Mutations in a nanobody against a Corynebacterium aryl carrier domain

One aspartate stands out in the binding site on this aryl carrier domain from Corynebacterium: it begins a run of three acidic loop residues and draws basic side chains from both CDR2 and CDR3 of the starting nanobody. Beside it lies a largely hydrophobic surface formed by helices. All structures and outcomes described here are computed from a structural model, so they are plausible but have not been measured.

Target sequence: MTYQQSIILHFLSDLFDDEVQPGDNFIDLGGNSITALALEEQLAQKGIQVSINEILSEPIGEWGKRDA

Starting nanobody sequence: QVQLVESGGGLVQPGGSLRLSCAASGISLSSSAYGWYRQAPGKQRELVARSNFRDRIRYADSVKGRFTISRDNDKSTVYLQMNSLKPEDTAVYYCNIRTIDPRRFRKVISWGQGTQVTVSS

Here is the predicted structure of the unmutated complex.
Amino acid sequence: MTYQQSIILHFLSDLFDDEVQPGDNFIDLGGNSITALALEEQLAQKGIQVSINEILSEPIGEWGKRDA
Amino acid sequence: QVQLVESGGGLVQPGGSLRLSCAASGISLSSSAYGWYRQAPGKQRELVARSNFRDRIRYADSVKGRFTISRDNDKSTVYLQMNSLKPEDTAVYYCNIRTIDPRRFRKVISWGQGTQVTVSS
């Protein structure tokens, strides 16, 4: 697990009042397309590049793994 | 404006039961997390029971098996059923509702005024 993945998991666990795991999906935690846009922006401000498509469709542990 | 009003507190003997209600207005419970906390005099406010945003419930160890949290989305009300009450359950009980502000991407927490529960022989 990378340092960036650890930051993301910790942040989301606090936000959603949950113990968020790498296998979880943002939508299943209670996210939606509006909050996904806000998350993408906040991560970008921290230098973390995760696309909105990854946020909406990929397990959290897979975020940022690939530049297609 | 979000407003939370607790009710159902009172004086009860040990072993008794009470059902607390928390009526919420100005918010949709279906997209919210909810919880009950309590505070006895001279102590810090402590968790009793809460949901996350996926309806996963967590209870304090001291109340497991005796208390049940629930909600009725149609009535915009959160409940706490308290059974087998003990003197150590005496406290002011507060409900809270948590939402995520999508524009600021932050948790917003609303609290009620509290309702007194007193368990005394």
């Amino acid at each position: 697990m990378t340092y960036q993945q650890s930051i993301i998991l910790h942040f989301l666990s606090d936000l959603f009042d949950d113990e968020v795991q790498p296998g979880d999906n943002f939508i299943d935690l209670g996210g939606n397309s509006i909050t996904a846009l806000a998350l993408e922006e906040q991560l970008a401000q921290k230098g973390i590049q995760v696309s909105i498509n990854e946020i909406l469709s990929e397990p959290i542990g897979e975020w940022g793994k690939r530049d297609a | 404006q979000v407003q939370l009003v607790e009710s159902g507190g009172g004086l009860v003997q040990p072993g008794g039961s009470l059902r607390l209600s928390c009526a919420a207005s100005g918010i949709s419970l279906s997209s919210s997390a909810y919880g009950w906390y309590r505070q006895a005099p001279g102590k810090q406010r402590e968790l009793v029971a809460r949901s996350n945003f996926r309806d996963r419930i967590r209870y304090a160890d001291s109340v497991k098996g005796r208390f049940t949290i629930s909600r009725d989305n149609d009535k915009s009300t959160v409940y706490l059923q308290m059974n087998s009450l003990k003197p150590e359950d005496t406290a002011v009980y507060y409900c809270n509702i948590r939402t995520i502000d999508p524009r600021r991407f932050r948790k917003v927490i609303s609290w009620g005024q509290g309702t007194q529960v007193t368990v005394s022989s």

Numbering is sequential along each chain and follows no antibody scheme. Every residue named from position 50 onward is the binder's, and all lower numbers are the target's.

At the start, binder Arg50, Arg98 and Lys107 form salt bridges with that aspartate, Asp17, while Asn52 and Arg56 engage target Asp18. Binder Phe53 and Ile100 lie against target Phe16, and Phe105 sits among Phe11, Leu15, Phe26, Thr35, Ala38, Leu39 and Gln42. This design is the first running best.

Mutant 1. Changing Phe53 to Leu and Arg56 to Leu, both in CDR2, leaves predicted affinity about the same. Leucine takes over the ring's contact with target Phe16. The salt bridge from position 56 to Asp18 disappears, while binder Arg50 gains a hydrogen bond to the Asp17 backbone, which may compensate. The starting design is kept.

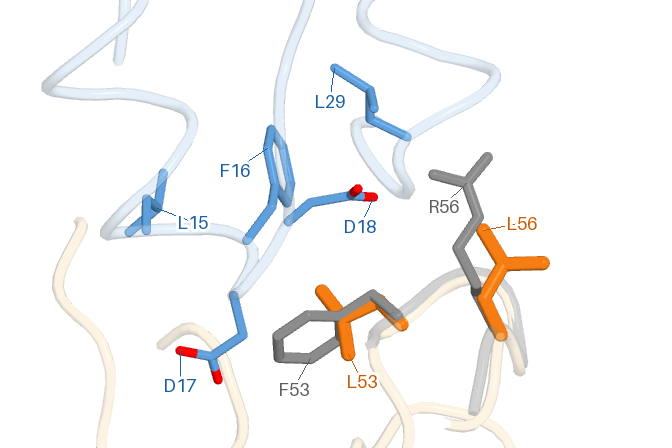
Phe53 to Leu and Arg56 to Leu, with old side chains in gray, new ones in orange and target residues, including Phe16 and Asp18, in blue. The close-ups each come from a single predicted structure, whose polar contacts are dashed; a bond that most other predictions lack is treated as absent in the text.

Mutant 2. Arg98 to Gln with Phe105 to Met, both in CDR3, is predicted to be harmless but no real gain, and is not retained. Flexible, nonpolar methionine reaches all of the ring's partners except target Phe26. Gln98 exchanges the Asp17 salt bridge for a hydrogen bond to the Leu15 backbone. Binder Lys107 also loses its bridge to Asp17, while Arg54 gains one to Asp24.

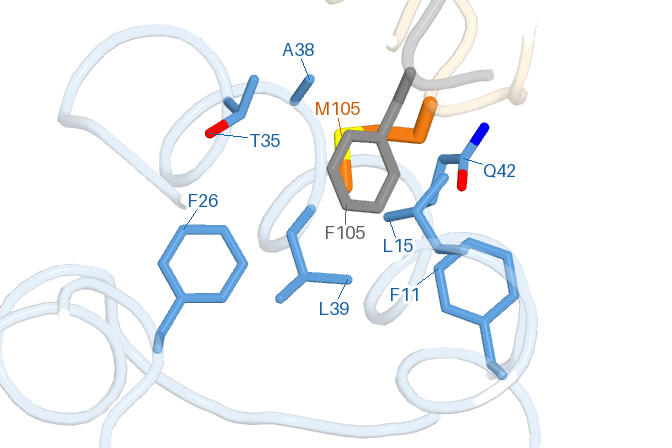
Phe105 to Met among target Phe11, Leu15, Phe26 and Leu39.

Mutant 3. With Arg50 to Lys, Phe53 to Leu and Phe105 to Trp, predicted affinity falls. The model cannot place this binder reliably, so its new contacts are unknown. Tryptophan may be too bulky for the space between target Leu15 and Leu39, or lysine may pair less well than arginine with Asp17. Leu53 is less suspect, being tolerated in mutant 1.

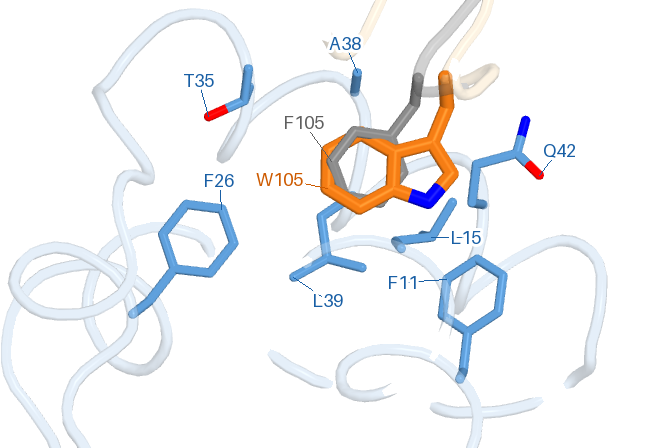
Phe105 to Trp with target Leu15, Thr35, Ala38 and Leu39.

Mutant 4. Asn52 to Asp together with Phe53 to Leu comes out behind in the prediction. No dependable arrangement of the complex emerges. Asn52 in the running best hydrogen-bonds to target Asp18, and aspartate keeps that shape while bringing a negative charge to an acidic loop. Given the earlier tolerance of Leu53, repulsion is the likelier cause.

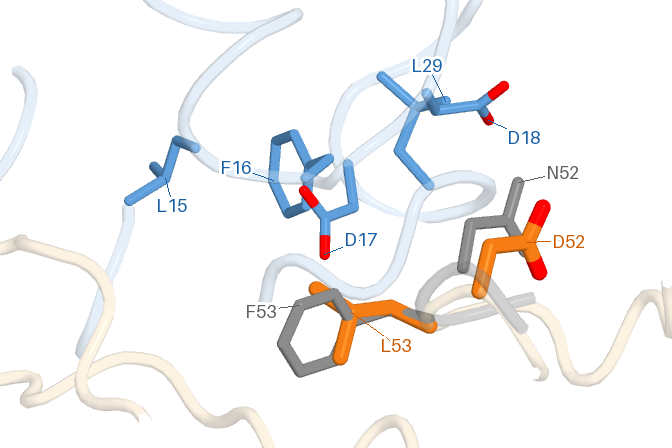
Asn52 to Asp and Phe53 to Leu beside target Phe16, Asp17 and Asp18.

Mutant 5. With Phe53 to Trp and Ile109 to Asp, predicted affinity rises, and this becomes the running best. The larger ring stays on target Phe16 and extends to Gly30, while position 109 has no lasting target contact before or after. Elsewhere, Asn52 gains a hydrogen bond to the Asp17 backbone, Arg54 bridges to Asp24 and Lys107 to Asp14, although Arg104 loses its backbone bond to Gln42. Either mutation could be responsible.

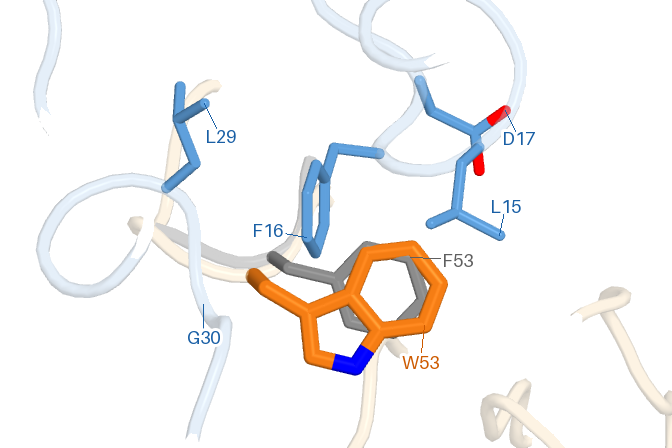
Phe53 to Trp near target Phe16, Leu29 and Gly30.

Mutant 6. Arg50 to Phe, Arg54 to Leu and Phe105 to Gln make the nanobody much less likely to bind, by the model. Its position on the target becomes uncertain. Leucine cannot reproduce the Arg54 salt bridges to target Asp18 and Asp24, and Phe50 removes a charge near Asp17. Glutamine also brings a polar amide to the hydrophobic Leu15 and Leu39, so any of the three may contribute.

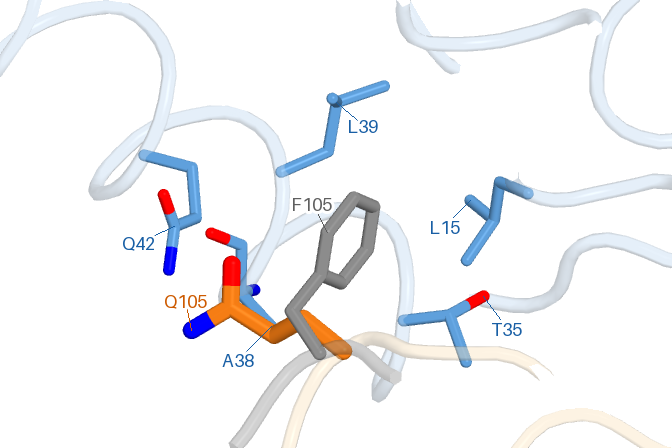
Phe105 to Gln with target Leu15, Ala38, Leu39 and Gln42.

Mutant 7. The combination of Asn52 to Ile, Arg98 to Lys and Pro102 to Val is predicted to be very harmful. Without a trustworthy model of the complex, only the old contacts offer clues. Isoleucine lacks the amide that suits Asn52 to hydrogen bonding with target Asp17 and Asp18. Valine may loosen CDR3 where proline rests on Ile34, whereas Lys98 at least preserves its charge.

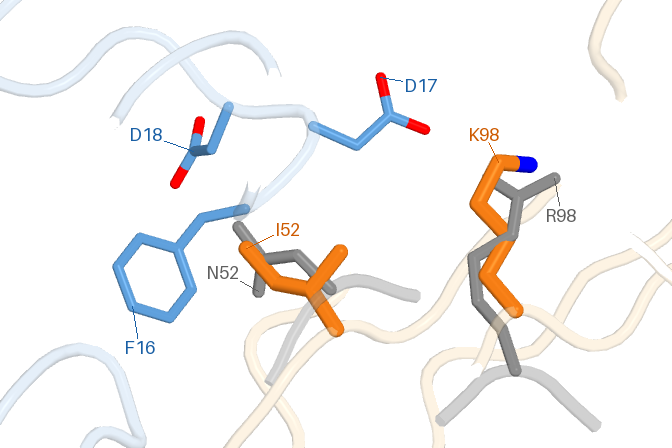
Asn52 to Ile and Arg98 to Lys near target Asp17 and Asp18.

Mutant 8. On changing Asn52 to Met, Ile100 to Tyr and Pro102 to Leu, predicted affinity falls steeply. The binder finds no well-defined placement. Methionine presumably forfeits the hydrogen bonds to the acidic loop, and the two larger CDR3 side chains may crowd target Leu15, Phe16 and Ile34.

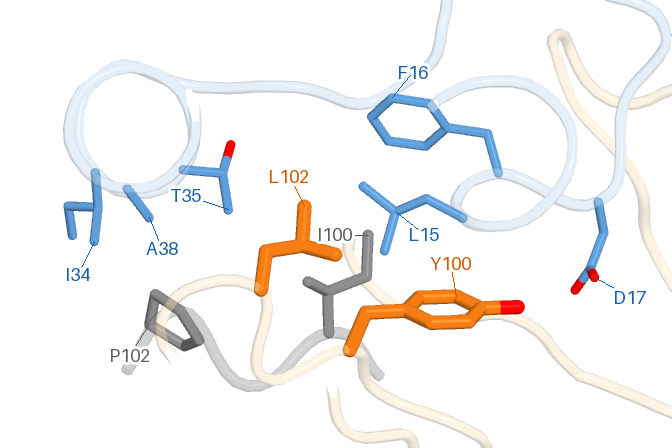
Ile100 to Tyr and Pro102 to Leu, laid onto the earlier design's pose, with target Leu15, Phe16 and Ile34.

Mutant 9. Asn52 to Leu with Arg56 to Tyr comes out far behind in the prediction. The new contacts cannot be assigned, but both original residues engage target Asp18. Leucine is close to asparagine in size yet nonpolar, and tyrosine is uncharged, so that aspartate probably loses a hydrogen bond and a salt bridge at once.

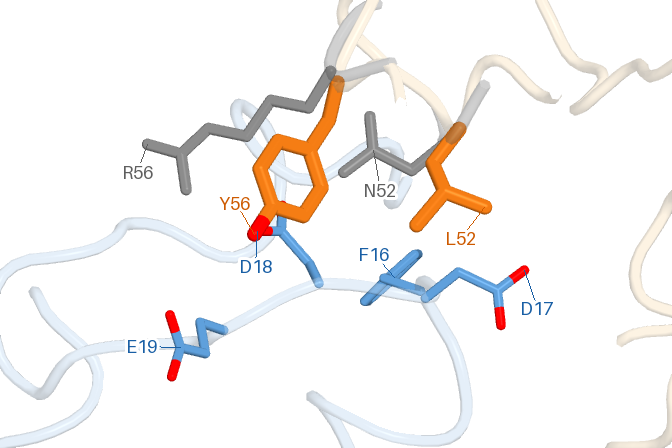
Asn52 to Leu and Arg56 to Tyr, superimposed on the earlier design's pose, with target Asp17, Asp18 and Glu19.

Mutant 10. After Arg98 to Pro and Phe105 to Pro, the nanobody is far less likely to bind, by the model. No convincing complex forms. Proline offers neither a charge for target Asp17 nor the reach to span Leu15 and Leu39, and two new backbone constraints may also distort CDR3.

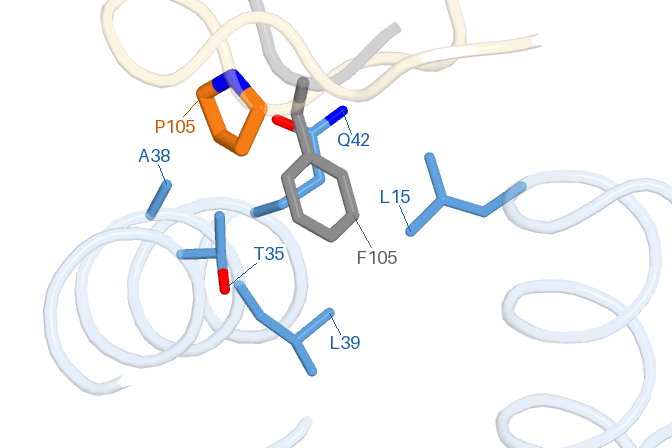
Phe105 to Pro facing target Leu15, Thr35 and Leu39.

Mutant 11. The combination of Trp53 to Phe, Phe105 to Leu and Lys107 to Arg is predicted to be helpful and becomes the running best. Leu105 keeps the ring's partners and adds target Phe11, so this position does not need aromaticity. Arg107 retains the salt bridge and backbone bond to Asp14 but not the bridge to Asp17, which now pairs with binder Arg58. Arg104 regains its bond to Gln42. Phe53 stays on Phe16 and gives up Gly30, suggesting that contact is dispensable, though no single mutation can be credited.

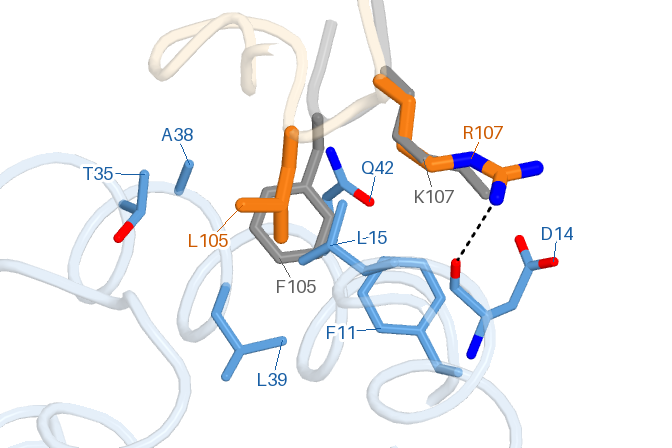
Phe105 to Leu and Lys107 to Arg with target Phe11, Asp14, Leu15 and Leu39.

Mutant 12. With Arg58 to Lys, Ile100 to Val and Arg107 to Pro, predicted affinity falls. Valine maintains contact with target Leu15 and Phe16, but Lys58 only grazes Asp17, and Pro107 loses both bonds to Asp14 and most of the contact with Leu15. The missing polar interactions are the more likely explanation.

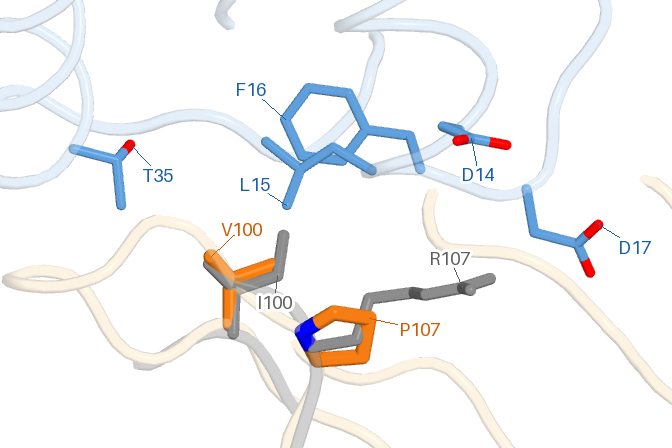
Ile100 to Val and Arg107 to Pro beside target Asp14, Leu15 and Phe16.

Mutant 13. Asn52 to Gly plus Arg106 to Glu is predicted to be strongly harmful. Glycine loses the hydrogen bonds to target Asp17 and Asp18 and merely brushes Phe16. Position 106 has only marginal contact with Leu15 either way. This points toward Asn52, although a charge reversal near an acidic target could also be costly.

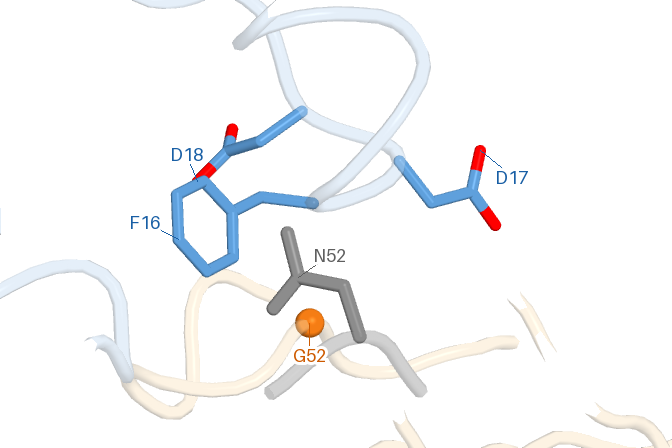
Asn52 to Gly with target Phe16, Asp17 and Asp18.

Mutant 14. Arg98 to Asn and Arg104 to Asn come out about level in the prediction, and the running best stands. Arg98 now has only a glancing contact with target Asp17 to lose. Position 104 bonds to Gln42 through its backbone, which asparagine does too. Binder Arg107 trades its Asp14 salt bridge for a hydrogen bond to the Leu15 backbone.

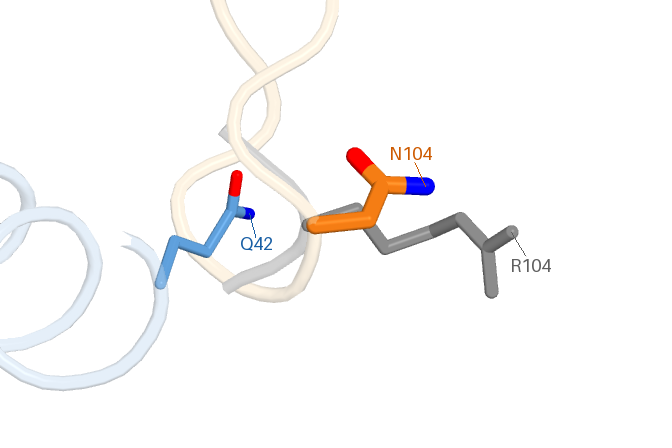
Arg104 to Asn beside target Gln42.

Mutant 15. On changing Arg54 to Thr, Arg58 to Lys and Arg106 to Gly, predicted affinity falls sharply. Thr54 touches target Asp28 and Leu29 but cannot bridge to Asp18 and Asp24. Lys58 and Asn52 both disengage from Asp17, while Arg107 moves its salt bridge there from Asp14. Position 106 stays peripheral, so the weakened CDR2 network is the probable cause.

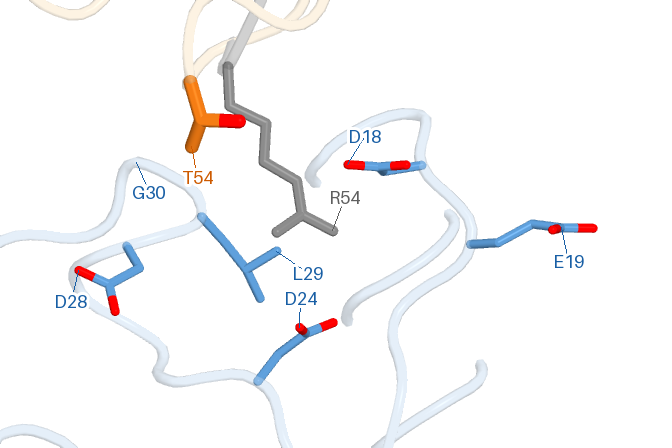
Arg54 to Thr among target Asp18, Asp24, Asp28 and Leu29.

Mutant 16. Leu105 to Pro with Arg107 to Ile leaves the nanobody much less likely to bind, by the model. Its docking is unresolved. Proline probably underfills the hydrophobic space around target Leu15 and Leu39 and may bend the loop, while isoleucine has no charge to offer Asp14.

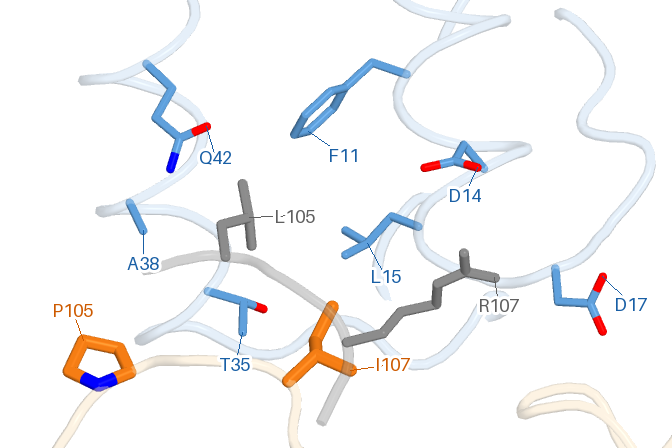
Leu105 to Pro and Arg107 to Ile, overlaid on the earlier design's pose, with target Phe11, Asp14 and Leu15.

Mutant 17. Arg98 to Gln together with Arg103 to Val comes out ahead in the prediction and becomes the running best. Gln98 drops a faint contact with target Asp17, and position 103 goes from skimming Ala38 to skimming Gln42. Binder Arg107 shifts from the Asp14 salt bridge to the Leu15 backbone, but it does so without benefit in mutant 14. The contacts therefore do not explain the gain.

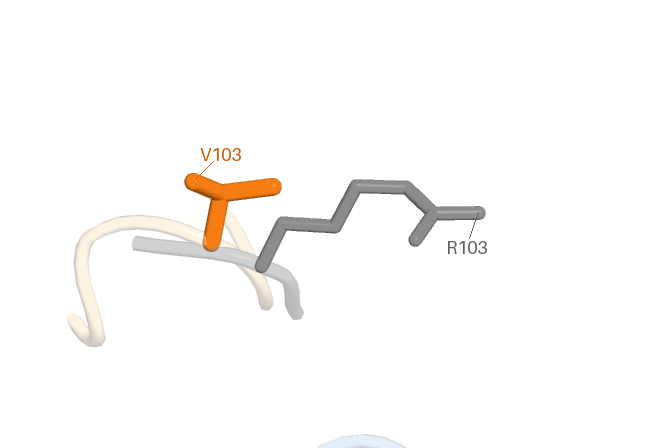
Arg103 to Val, with no target residue close enough to be drawn.

Mutant 18. Arg50 to Tyr plus Leu105 to Pro is predicted to be very harmful. The model settles on no clear binding mode. Tyrosine cannot keep the salt bridge to target Asp17, and proline removes the side chain that reaches between the helices. Each mutant carrying Pro105 fares similarly, though always alongside another mutation.

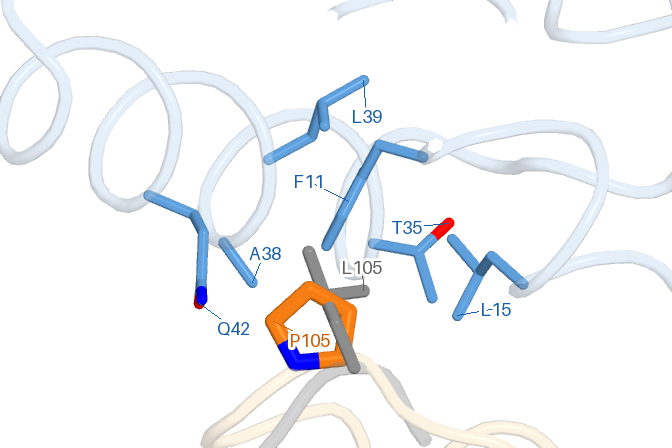
Leu105 to Pro with target Phe11, Leu15, Ala38 and Leu39.

Mutant 19. With Arg56 to Asp, Leu105 to Phe and Arg106 to Ser, predicted affinity falls a long way. Phenylalanine meets the same target residues as leucine, and position 106 remains marginal. Asp56, however, loses the bridge to target Asp18, and binder Asn52 and Arg58 lose their bonds to Asp17. Since uncharged Leu56 is tolerated in mutant 1, repulsion seems a better explanation than the loss of that bridge alone.

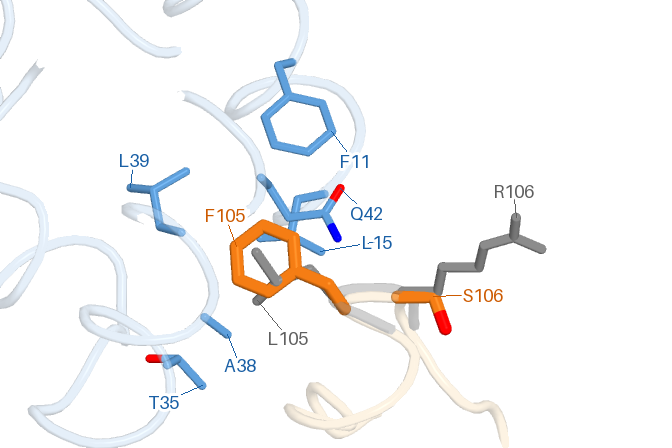
Leu105 to Phe and Arg106 to Ser near target Leu15, Leu39 and Gln42.

The best design overall is mutant 17, which comes out far ahead of the start in the prediction and has a confidently modelled interface. It carries Arg98 to Gln, Arg103 to Val, Phe105 to Leu, Lys107 to Arg and Ile109 to Asp.

Final nanobody sequence: QVQLVESGGGLVQPGGSLRLSCAASGISLSSSAYGWYRQAPGKQRELVARSNFRDRIRYADSVKGRFTISRDNDKSTVYLQMNSLKPEDTAVYYCNIQTIDPVRLRRVDSWGQGTQVTVSS

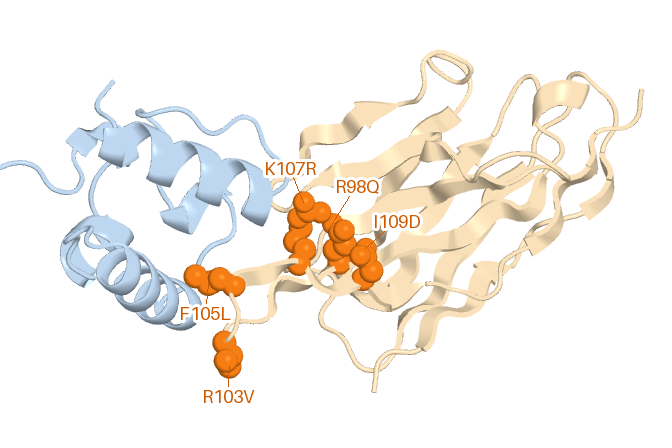
The final complex, with the target in pale blue, the binder in pale orange and side chains that differ from the start as orange spheres.

Against this target, the predictions favor a basic, hydrogen-bonding CDR2 facing the acidic loops. Arg50 and Arg58 pair with target Asp17, Arg54 and Arg56 with Asp18, and Arg54 also with Asp24. Position 52 appears to need the small neutral amide of asparagine: every mutant replacing it falls behind, although none changes it alone. Position 53 needs a hydrophobic partner for target Phe16, with Phe, Trp and Leu all accommodated.

In CDR3, the predictions favor a medium-sized hydrophobic side chain at 105 between the target's helices. The best design has Leu there, and Phe and Met also fit. Ile100 and Pro102 cover the neighboring nonpolar surface, and a long basic residue at 107 bonds to the target backbone around Asp14. Positive charge appears dispensable at 98, 103 and 104. The modelled outcomes argue against acidic residues facing Asp17 and Asp18, against removing several salt bridges together and, less certainly because other mutations accompany them, against proline, glutamine or tryptophan at 105.